The target is an archaeal dUTPase, or possibly one domain of it: MQREFADTTDLSRYPKDRTGRISALCTAIMHEAVELQATTDWKWWKRPGPFDEAAAREELIDIWHFVVQASLEMGMDPDDVLQEYRRKNAINRDRQKSGY

The starting design is an 85-residue minibinder: NPQAPFVKGIEAQVKAHGKNDAEAQRKMKQIKEKHRIGVKLEGELIENMDTDEEKAEKIKDELDKTYDELVQLFREAKVRLLKLQ

A model of the two together, with the target as the first chain:
Amino acid sequence: MQREFADTTDLSRYPKDRTGRISALCTAIMHEAVELQATTDWKWWKRPGPFDEAAAREELIDIWHFVVQASLEMGMDPDDVLQEYRRKNAINRDRQKSGY
Amino acid sequence: NPQAPFVKGIEAQVKAHGKNDAEAQRKMKQIKEKHRIGVKLEGELIENMDTDEEKAEKIKDELDKTYDELVQLFREAKVRLLKLQ
Repeated sequence: MQREFADTTDLSRYPKDRTGRISALCTAIMHEAVELQATTDWKWWKRPGPFDEAAAREELIDIWHFVVQASLEMGMDPDDVLQEYRRKNAINRDRQKSGY
Repeated sequence: NPQAPFVKGIEAQVKAHGKNDAEAQRKMKQIKEKHRIGVKLEGELIENMDTDEEKAEKIKDELDKTYDELVQLFREAKVRLLKLQ
């Protein structure tokens, strides 16, 4: 299990081109999203269980890990990401005001 | 259905990286069929849950099995897709 996981993340086996690495990160993000969903009561036919907040937070951090890696592949550090988020949010507010 | 976005996302990745890969195509077919069965069973549960308790309980058991298998197929598809990338 540990060797298999390490082989999956081994740089010698990862795509050599940037766009391929980003695609692989998307696959990883989807997997972690499935795991996060599994910590919720999404199965409406089952009795609700106690919410394991610690498990959910770990899966959320795994998603963040891969999102951060994808950001780095695009040349963005955390400050760049925050700046782009604020820029995009301002554009959305401007569009709402103009009605177009 | 909360699983539909995952099915669509995996399908897009299989198209991008597994178009000529027999195992990826087989997993994708299994995923789509299992998802279809799950959605159908949810509809049948809704039709029976207030009128036939015994049938509803059997449907719930099959739903649990079906979606556990779907999640396992997602995991297997992820492993294959990462190998193809």

The site is a helical stretch of the target from Ser23 to Ala38, followed by a loop carrying Trp42, Lys43, Trp44, Trp45 and Lys46. Binder helices 1 and 3 lie against the helical stretch, while helix 2 and the early part of helix 3 meet the loop. All structures and outcomes here are computed predictions, not laboratory measurements.

Trial 1 puts arginine in place of Lys78, which rests against target Thr27 and His31 from helix 3. With the starting design as the baseline, predicted affinity stays about level, and the mutation is not kept. Arg78 touches target Ala28 and His31 and forms a salt bridge with Glu32. Binder Pro2 loses its backbone hydrogen bond to target Gln37, which may offset any gain.

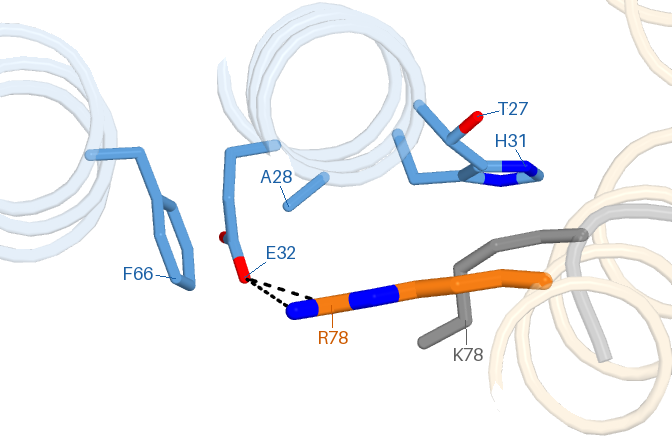
Arginine (orange) in place of Lys78 (gray), with target Thr27, Ala28, His31 and Glu32 in blue. Only one of the repeated predictions is pictured each time, with dashes for its possible hydrogen bonds; the discussion ignores those that don't recur across predictions.

Trial 2 puts valine in place of Leu63, a helix 3 contact of target Trp45. With valine, the binder is predicted to hold the target about as firmly, so leucine stays. Val63 still meets the tryptophan, although binder Asp64 loses its hydrogen bond to that ring. A smaller nonpolar side chain seems sufficient.

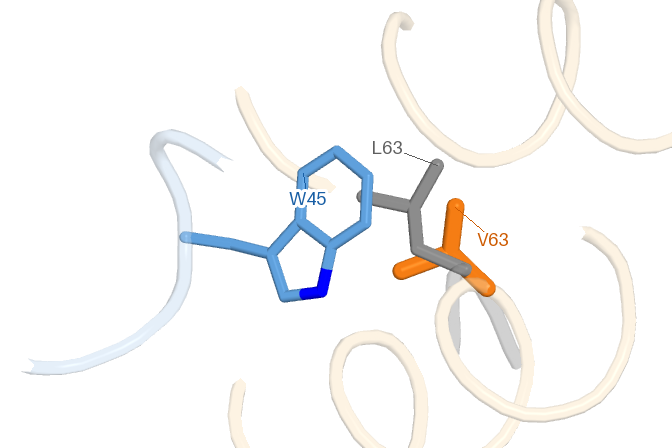
Valine in place of Leu63, beside target Trp45.

Trial 3 puts isoleucine in place of Gly9, which only grazes target Met30 from helix 1. When it is introduced, predicted binding is weakened, and the mutation is dropped. The variant has no reliable modelled placement on the target. A branched side chain may not fit where glycine lets the helices approach closely.

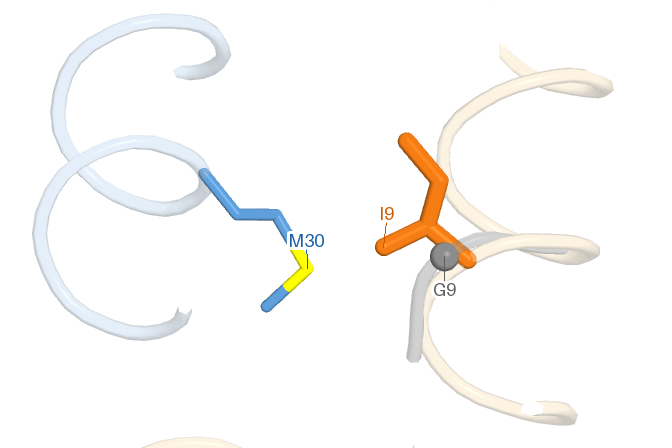
Isoleucine in place of Gly9, beside target Met30.

Trial 4 puts methionine in place of Lys60, which lies against target Trp45 from helix 3. Edited this way, the binder is expected to bind about as strongly, and lysine stays. Met60 keeps the tryptophan contact, while binder Asp64 stops packing against target Lys46. Lysine's hydrocarbon stem probably matters more here than its charge.

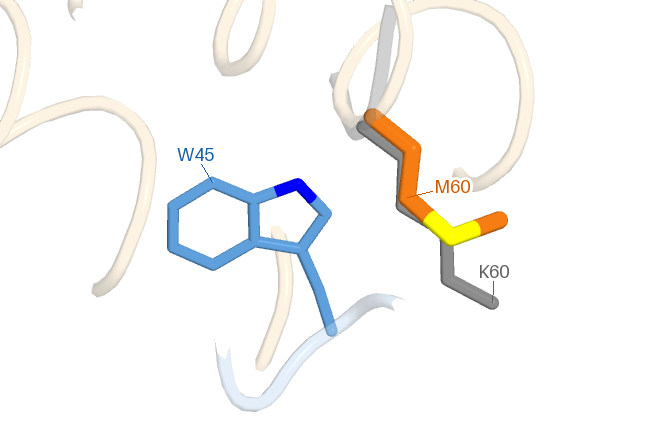
Methionine in place of Lys60, beside target Trp45.

Trial 5 combines tyrosine in place of Leu45, asparagine in place of Leu63 and glutamate in place of Asp68. Leu45, on helix 2, touches target Trp44 and Trp45; on helix 3, Leu63 touches target Trp45 and Asp68 forms a salt bridge with target Lys43. Of the two designs, the starting one is by far the better predicted binder, and it stays. The variant cannot be placed with confidence. Polar groups may spoil the packing around the tryptophans, but the effects are not separated.

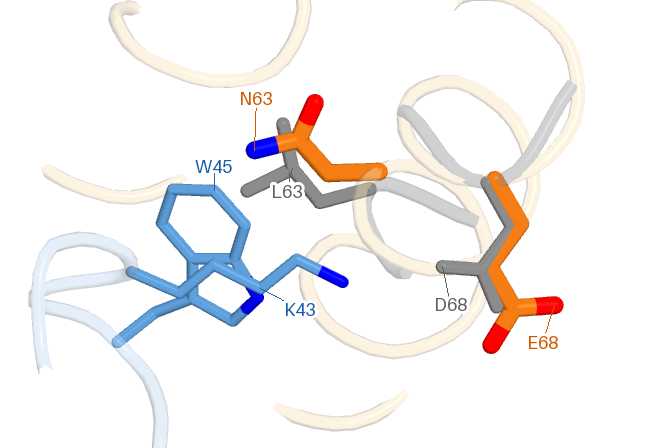
Glutamate in place of Asp68 and asparagine in place of Leu63, laid onto the earlier pose with target Lys43 and Trp45.

Trial 6 puts methionine in place of Gln85, the binder's C-terminal residue, which hydrogen-bonds to target Ser23 and touches Ser23 and Ala24. Predicted affinity remains near the baseline, and glutamine stays. Met85 keeps the packing without the hydrogen bond, suggesting that this bond adds little.

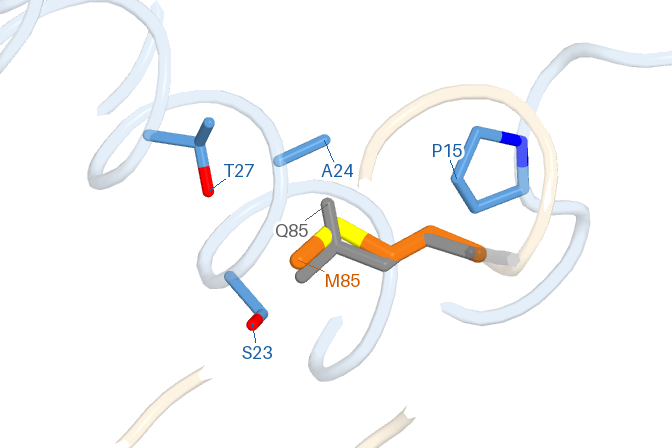
Methionine in place of Gln85, with target Pro15, Ser23, Ala24 and Thr27.

Trial 7 changes helix 3, with glutamate in place of Leu63, arginine in place of Lys78 and valine in place of Leu82. The old residues touch target Trp45, Thr27 with His31, and Ala24 with Thr27, respectively. With these mutations, the binder is predicted to hold the target far less firmly, and none is kept. No dependable pose emerges. Since Arg78 alone is neutral, suspicion falls on a charge against the tryptophan or on shorter reach at position 82.

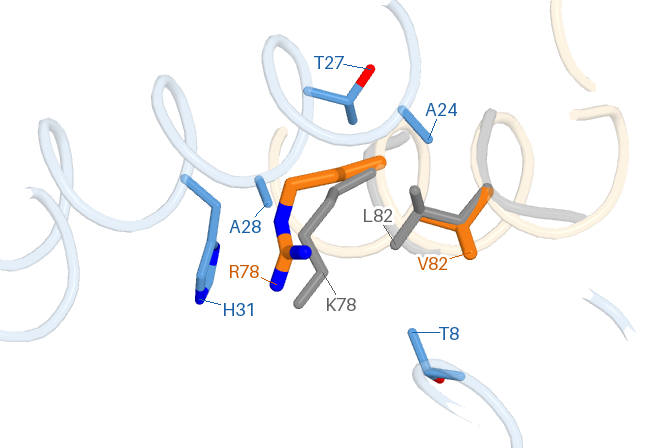
Arginine in place of Lys78 and valine in place of Leu82, laid onto the earlier pose with target Ala24, Thr27, Ala28 and His31.

Trial 8 brings tyrosine in place of Phe6, valine in place of Ile10 and alanine in place of Asp64. On helix 1, Phe6 covers target Ala33, Val34 and Gln37, and Ile10 brushes target Met30. Asp64 hydrogen-bonds to target Trp45 and touches Lys46. When these are introduced, modelled binding is greatly weakened, and the set is dropped. The pose is uncertain. A hydroxyl crowding the phenylalanine's patch or the loss of aspartate beside the lysine-bearing loop could each contribute.

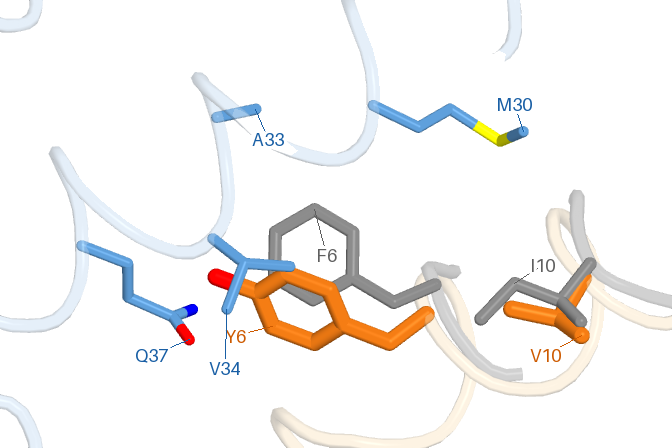
Tyrosine in place of Phe6 and valine in place of Ile10, laid onto the earlier pose with target Met30, Ala33, Val34 and Gln37.

Trial 9 isolates glutamate in place of Asp68, the salt-bridge partner of target Lys43. So edited, the binder is expected to bind less strongly, and aspartate stays. The new contacts cannot be read reliably, but with charge conserved, the extra methylene is the likely problem. This may account for part of the loss in trial 5.

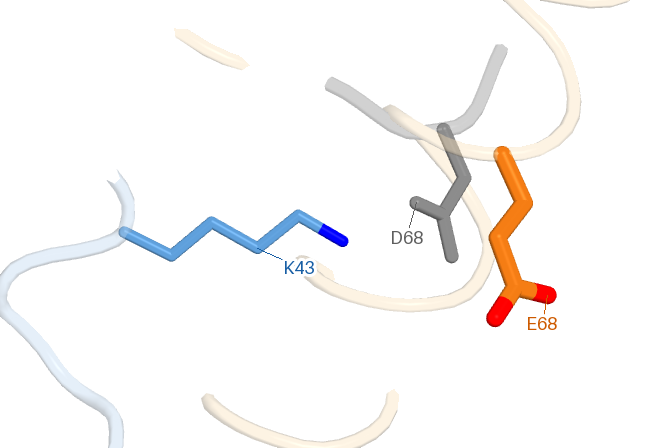
Glutamate in place of Asp68, beside target Lys43.

Trial 10 puts serine in place of Lys60, next to target Trp45. Between the starting design and this variant, the prediction favors the starting design, which stays. There is no trustworthy pose. Given that methionine is tolerated, serine is probably too short and polar to cover the ring.

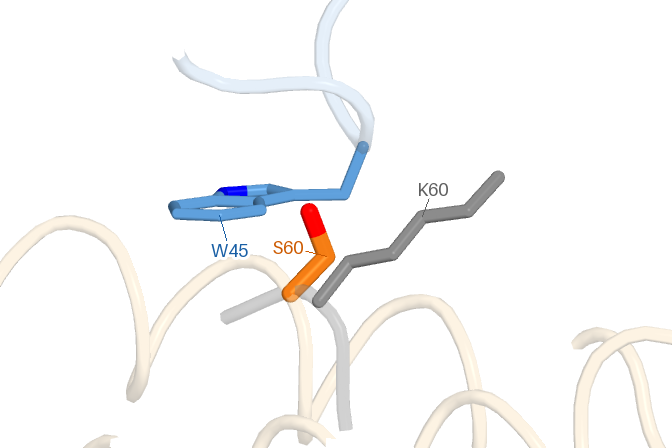
Serine in place of Lys60, beside target Trp45.

Trial 11 puts tyrosine in place of Gln3, which hydrogen-bonds to target Gln37 and touches Trp42 from the start of helix 1. Against the same baseline, the mutation sharply lowers predicted affinity and is discarded. The complex is not confidently modelled. A rigid ring may be unable to reproduce glutamine's hydrogen bond in the space available.

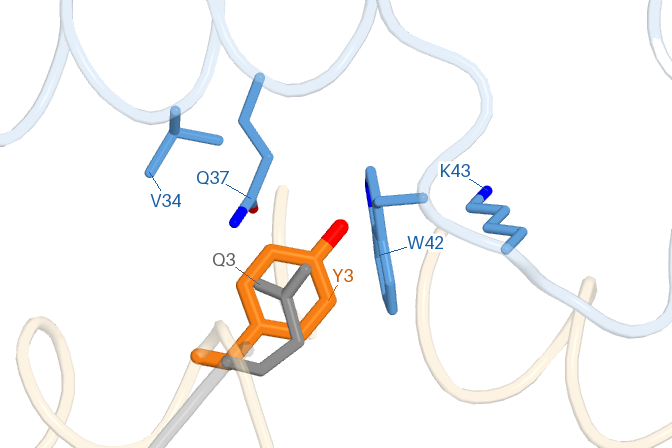
Tyrosine in place of Gln3, with target Val34, Gln37, Trp42 and Lys43.

Trial 12 combines glycine in place of Glu42, tryptophan in place of Ile46 and aspartate in place of Lys83. On helix 2, Glu42 hydrogen-bonds to target Trp44 and touches both it and Trp45, while Ile46 touches target Trp44. Lys83, on helix 3, has no consistent target contact. With these changes, the binder is predicted to hold the target much less firmly, and none is kept. No reliable pose is found. Glycine removes a contacting side chain and may loosen the helix, and tryptophan may crowd the loop, but neither can be singled out.

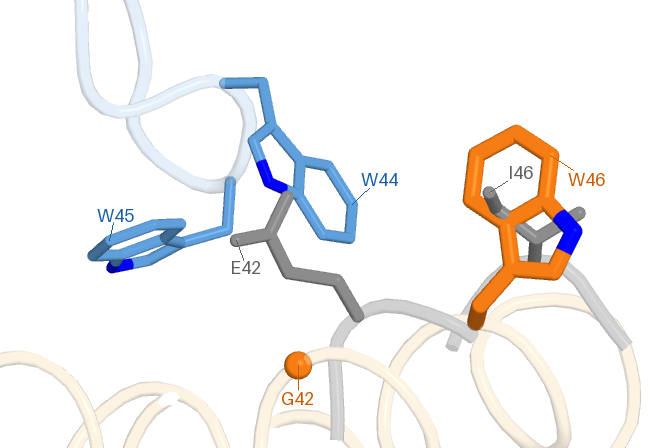
Glycine in place of Glu42 and tryptophan in place of Ile46, laid onto the earlier pose with target Trp44 and Trp45.

Trial 13 puts glutamine in place of Val71, which sits against target Val34 from helix 3. When it is introduced, predicted binding improves, and the variant becomes the best design so far. Gln71 makes only glancing contact with target Val34 and Ala38, so these contacts do not explain the gain.

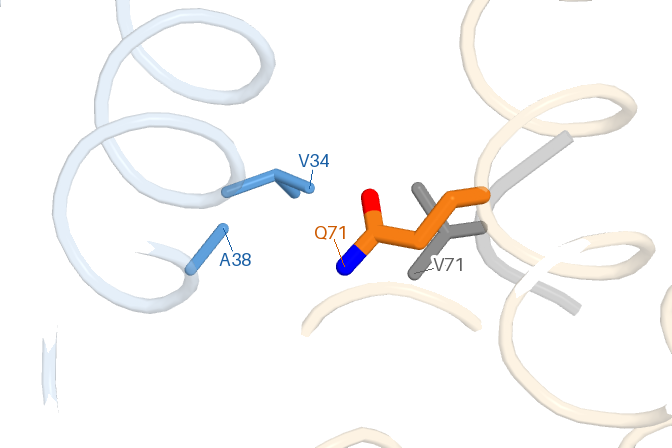
Glutamine in place of Val71, with target Val34 and Ala38.

Trial 14, built on the Gln71 design, puts asparagine in place of Lys78, the contact of target Thr27 and His31. Edited this way, the binder is expected to bind more strongly, and the mutation is carried forward. Asn78 keeps the same partners. Binder Gln13 gains a hydrogen bond to the backbone of target Ser23, and binder Arg75 now packs against target Glu35. A shorter, neutral side chain may let the helices settle closer.

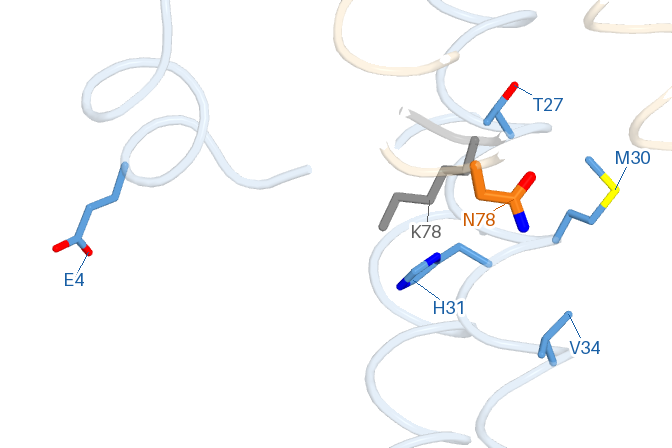
Asparagine in place of Lys78, with target Thr27, Met30, His31 and Val34.

Trial 15 combines serine in place of Pro2, leucine in place of Lys27 and threonine in place of Asn78. Pro2, in the N-terminal loop, makes a backbone hydrogen bond to target Gln37 and touches Trp42. Lys27, on helix 2, has no lasting target contact, and Asn78 touches target Thr27 and His31. Of this variant and the best design so far, the variant is the better predicted binder, and all three mutations are kept.

Thr78 retains the packing and adds a hydrogen bond to target His31, Ser2 only skims proline's former partners, and Leu27 stays off the interface. Binder Asp64 gains a salt bridge with target Lys43, while binder Ile10, Glu42 and Met49 lose packing against target Met30, Trp45 and Trp44, respectively. The new polar contacts plausibly help, but no single mutation can be credited.

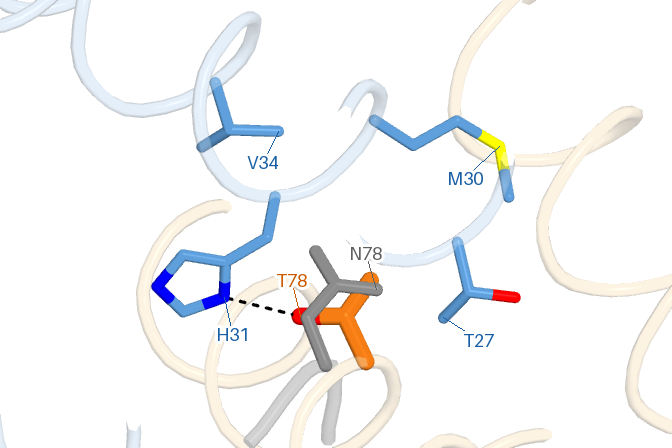
Threonine in place of Asn78, with target Thr27, Met30, His31 and Val34.

Trial 16 puts histidine in place of Arg75, a helix 3 residue that touches target His31 and Glu35 and forms a salt bridge with the latter. Relative to the best design so far, the mutation greatly lowers predicted affinity, and arginine stays. His75 reaches only target His31. Binder Gln13 loses its bond to the backbone of target Ser23, and binder Asp64 loses its bridge to target Lys43 and its packing against Lys46. Histidine, shorter and mostly uncharged, probably cannot replace the ion pair.

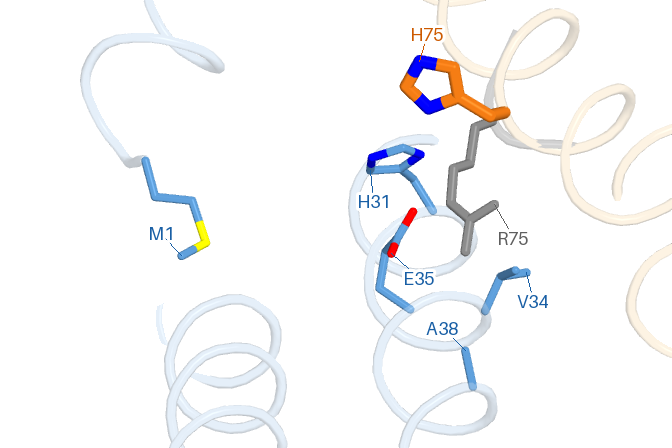
Histidine in place of Arg75, with target His31, Val34, Glu35 and Ala38.

Trial 17 puts glutamate in place of Gly9, which lightly touches target Met30. With glutamate, the binder is predicted to hold the target far less firmly, and glycine stays. Binder Glu9 and Ile10 pack against target Met30, binder Val79 reaches target Phe5, and binder Gln85 bonds to the backbone of target Ala24. However, binder Gln13 loses its hydrogen bonds to target Ser23, and binder Asp64 its bridge to target Lys43. As with isoleucine, added bulk may displace helix 1, at a cost the new contacts do not repay.

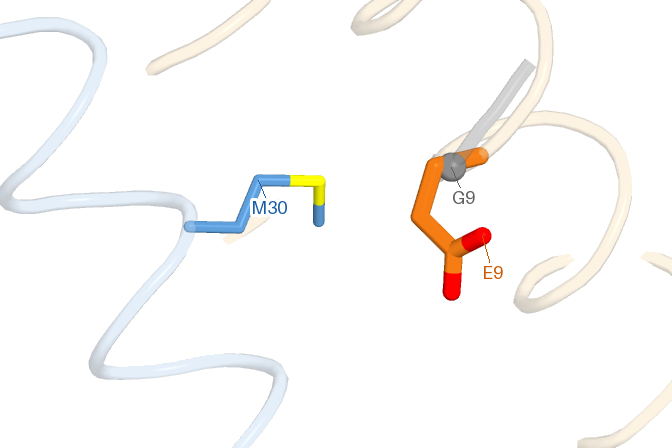
Glutamate in place of Gly9, beside target Met30.

The best design overall comes from trial 15. It carries Ser2, Leu27, Gln71 and Thr78, has a confidently modelled interface, and is predicted to bind far better than the start: NSQAPFVKGIEAQVKAHGKNDAEAQRLMKQIKEKHRIGVKLEGELIENMDTDEEKAEKIKDELDKTYDELQQLFREATVRLLKLQ

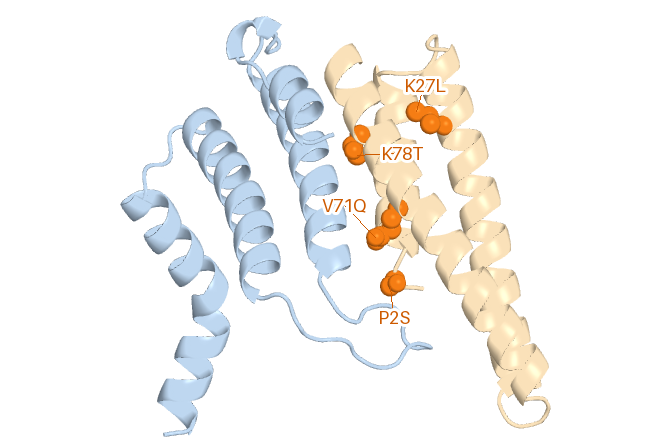
The final complex, with the target pale blue, the binder pale orange and the side chains that differ from the start as orange spheres.

At the target's loop, the predictions favor nonpolar cover for the tryptophans and acidic partners for the lysines. Binder Leu45, Ile46, Lys60, Leu63 and Tyr67 supply the cover, and Glu42 hydrogen-bonds to target Trp44. Position 60 appears to need length more than charge, and position 63 accepts leucine or valine. Binder Asp64 pairs with target Lys43 and Lys46, and position 68 pairs with Lys43, preferring aspartate to glutamate.

Along the target's helical stretch, they favor polar side chains around the aromatic contacts that binder Phe6 and Phe74 make with target Val34. In the final model, binder Gln3 and Gln71 hydrogen-bond to target Gln37, and binder Gln13, His17 and Gln85 to target Ser23. Position 75 suits a long cation that reaches target Glu35, and position 78 a short, neutral, polar residue beside target His31.

The predictions argue against bulk at binder position 9, tyrosine at 3, serine at 60 and histidine at 75. Polar residues at 63 and larger rings at 6, 45 and 46 also deserve caution, though that evidence comes only from combined mutations.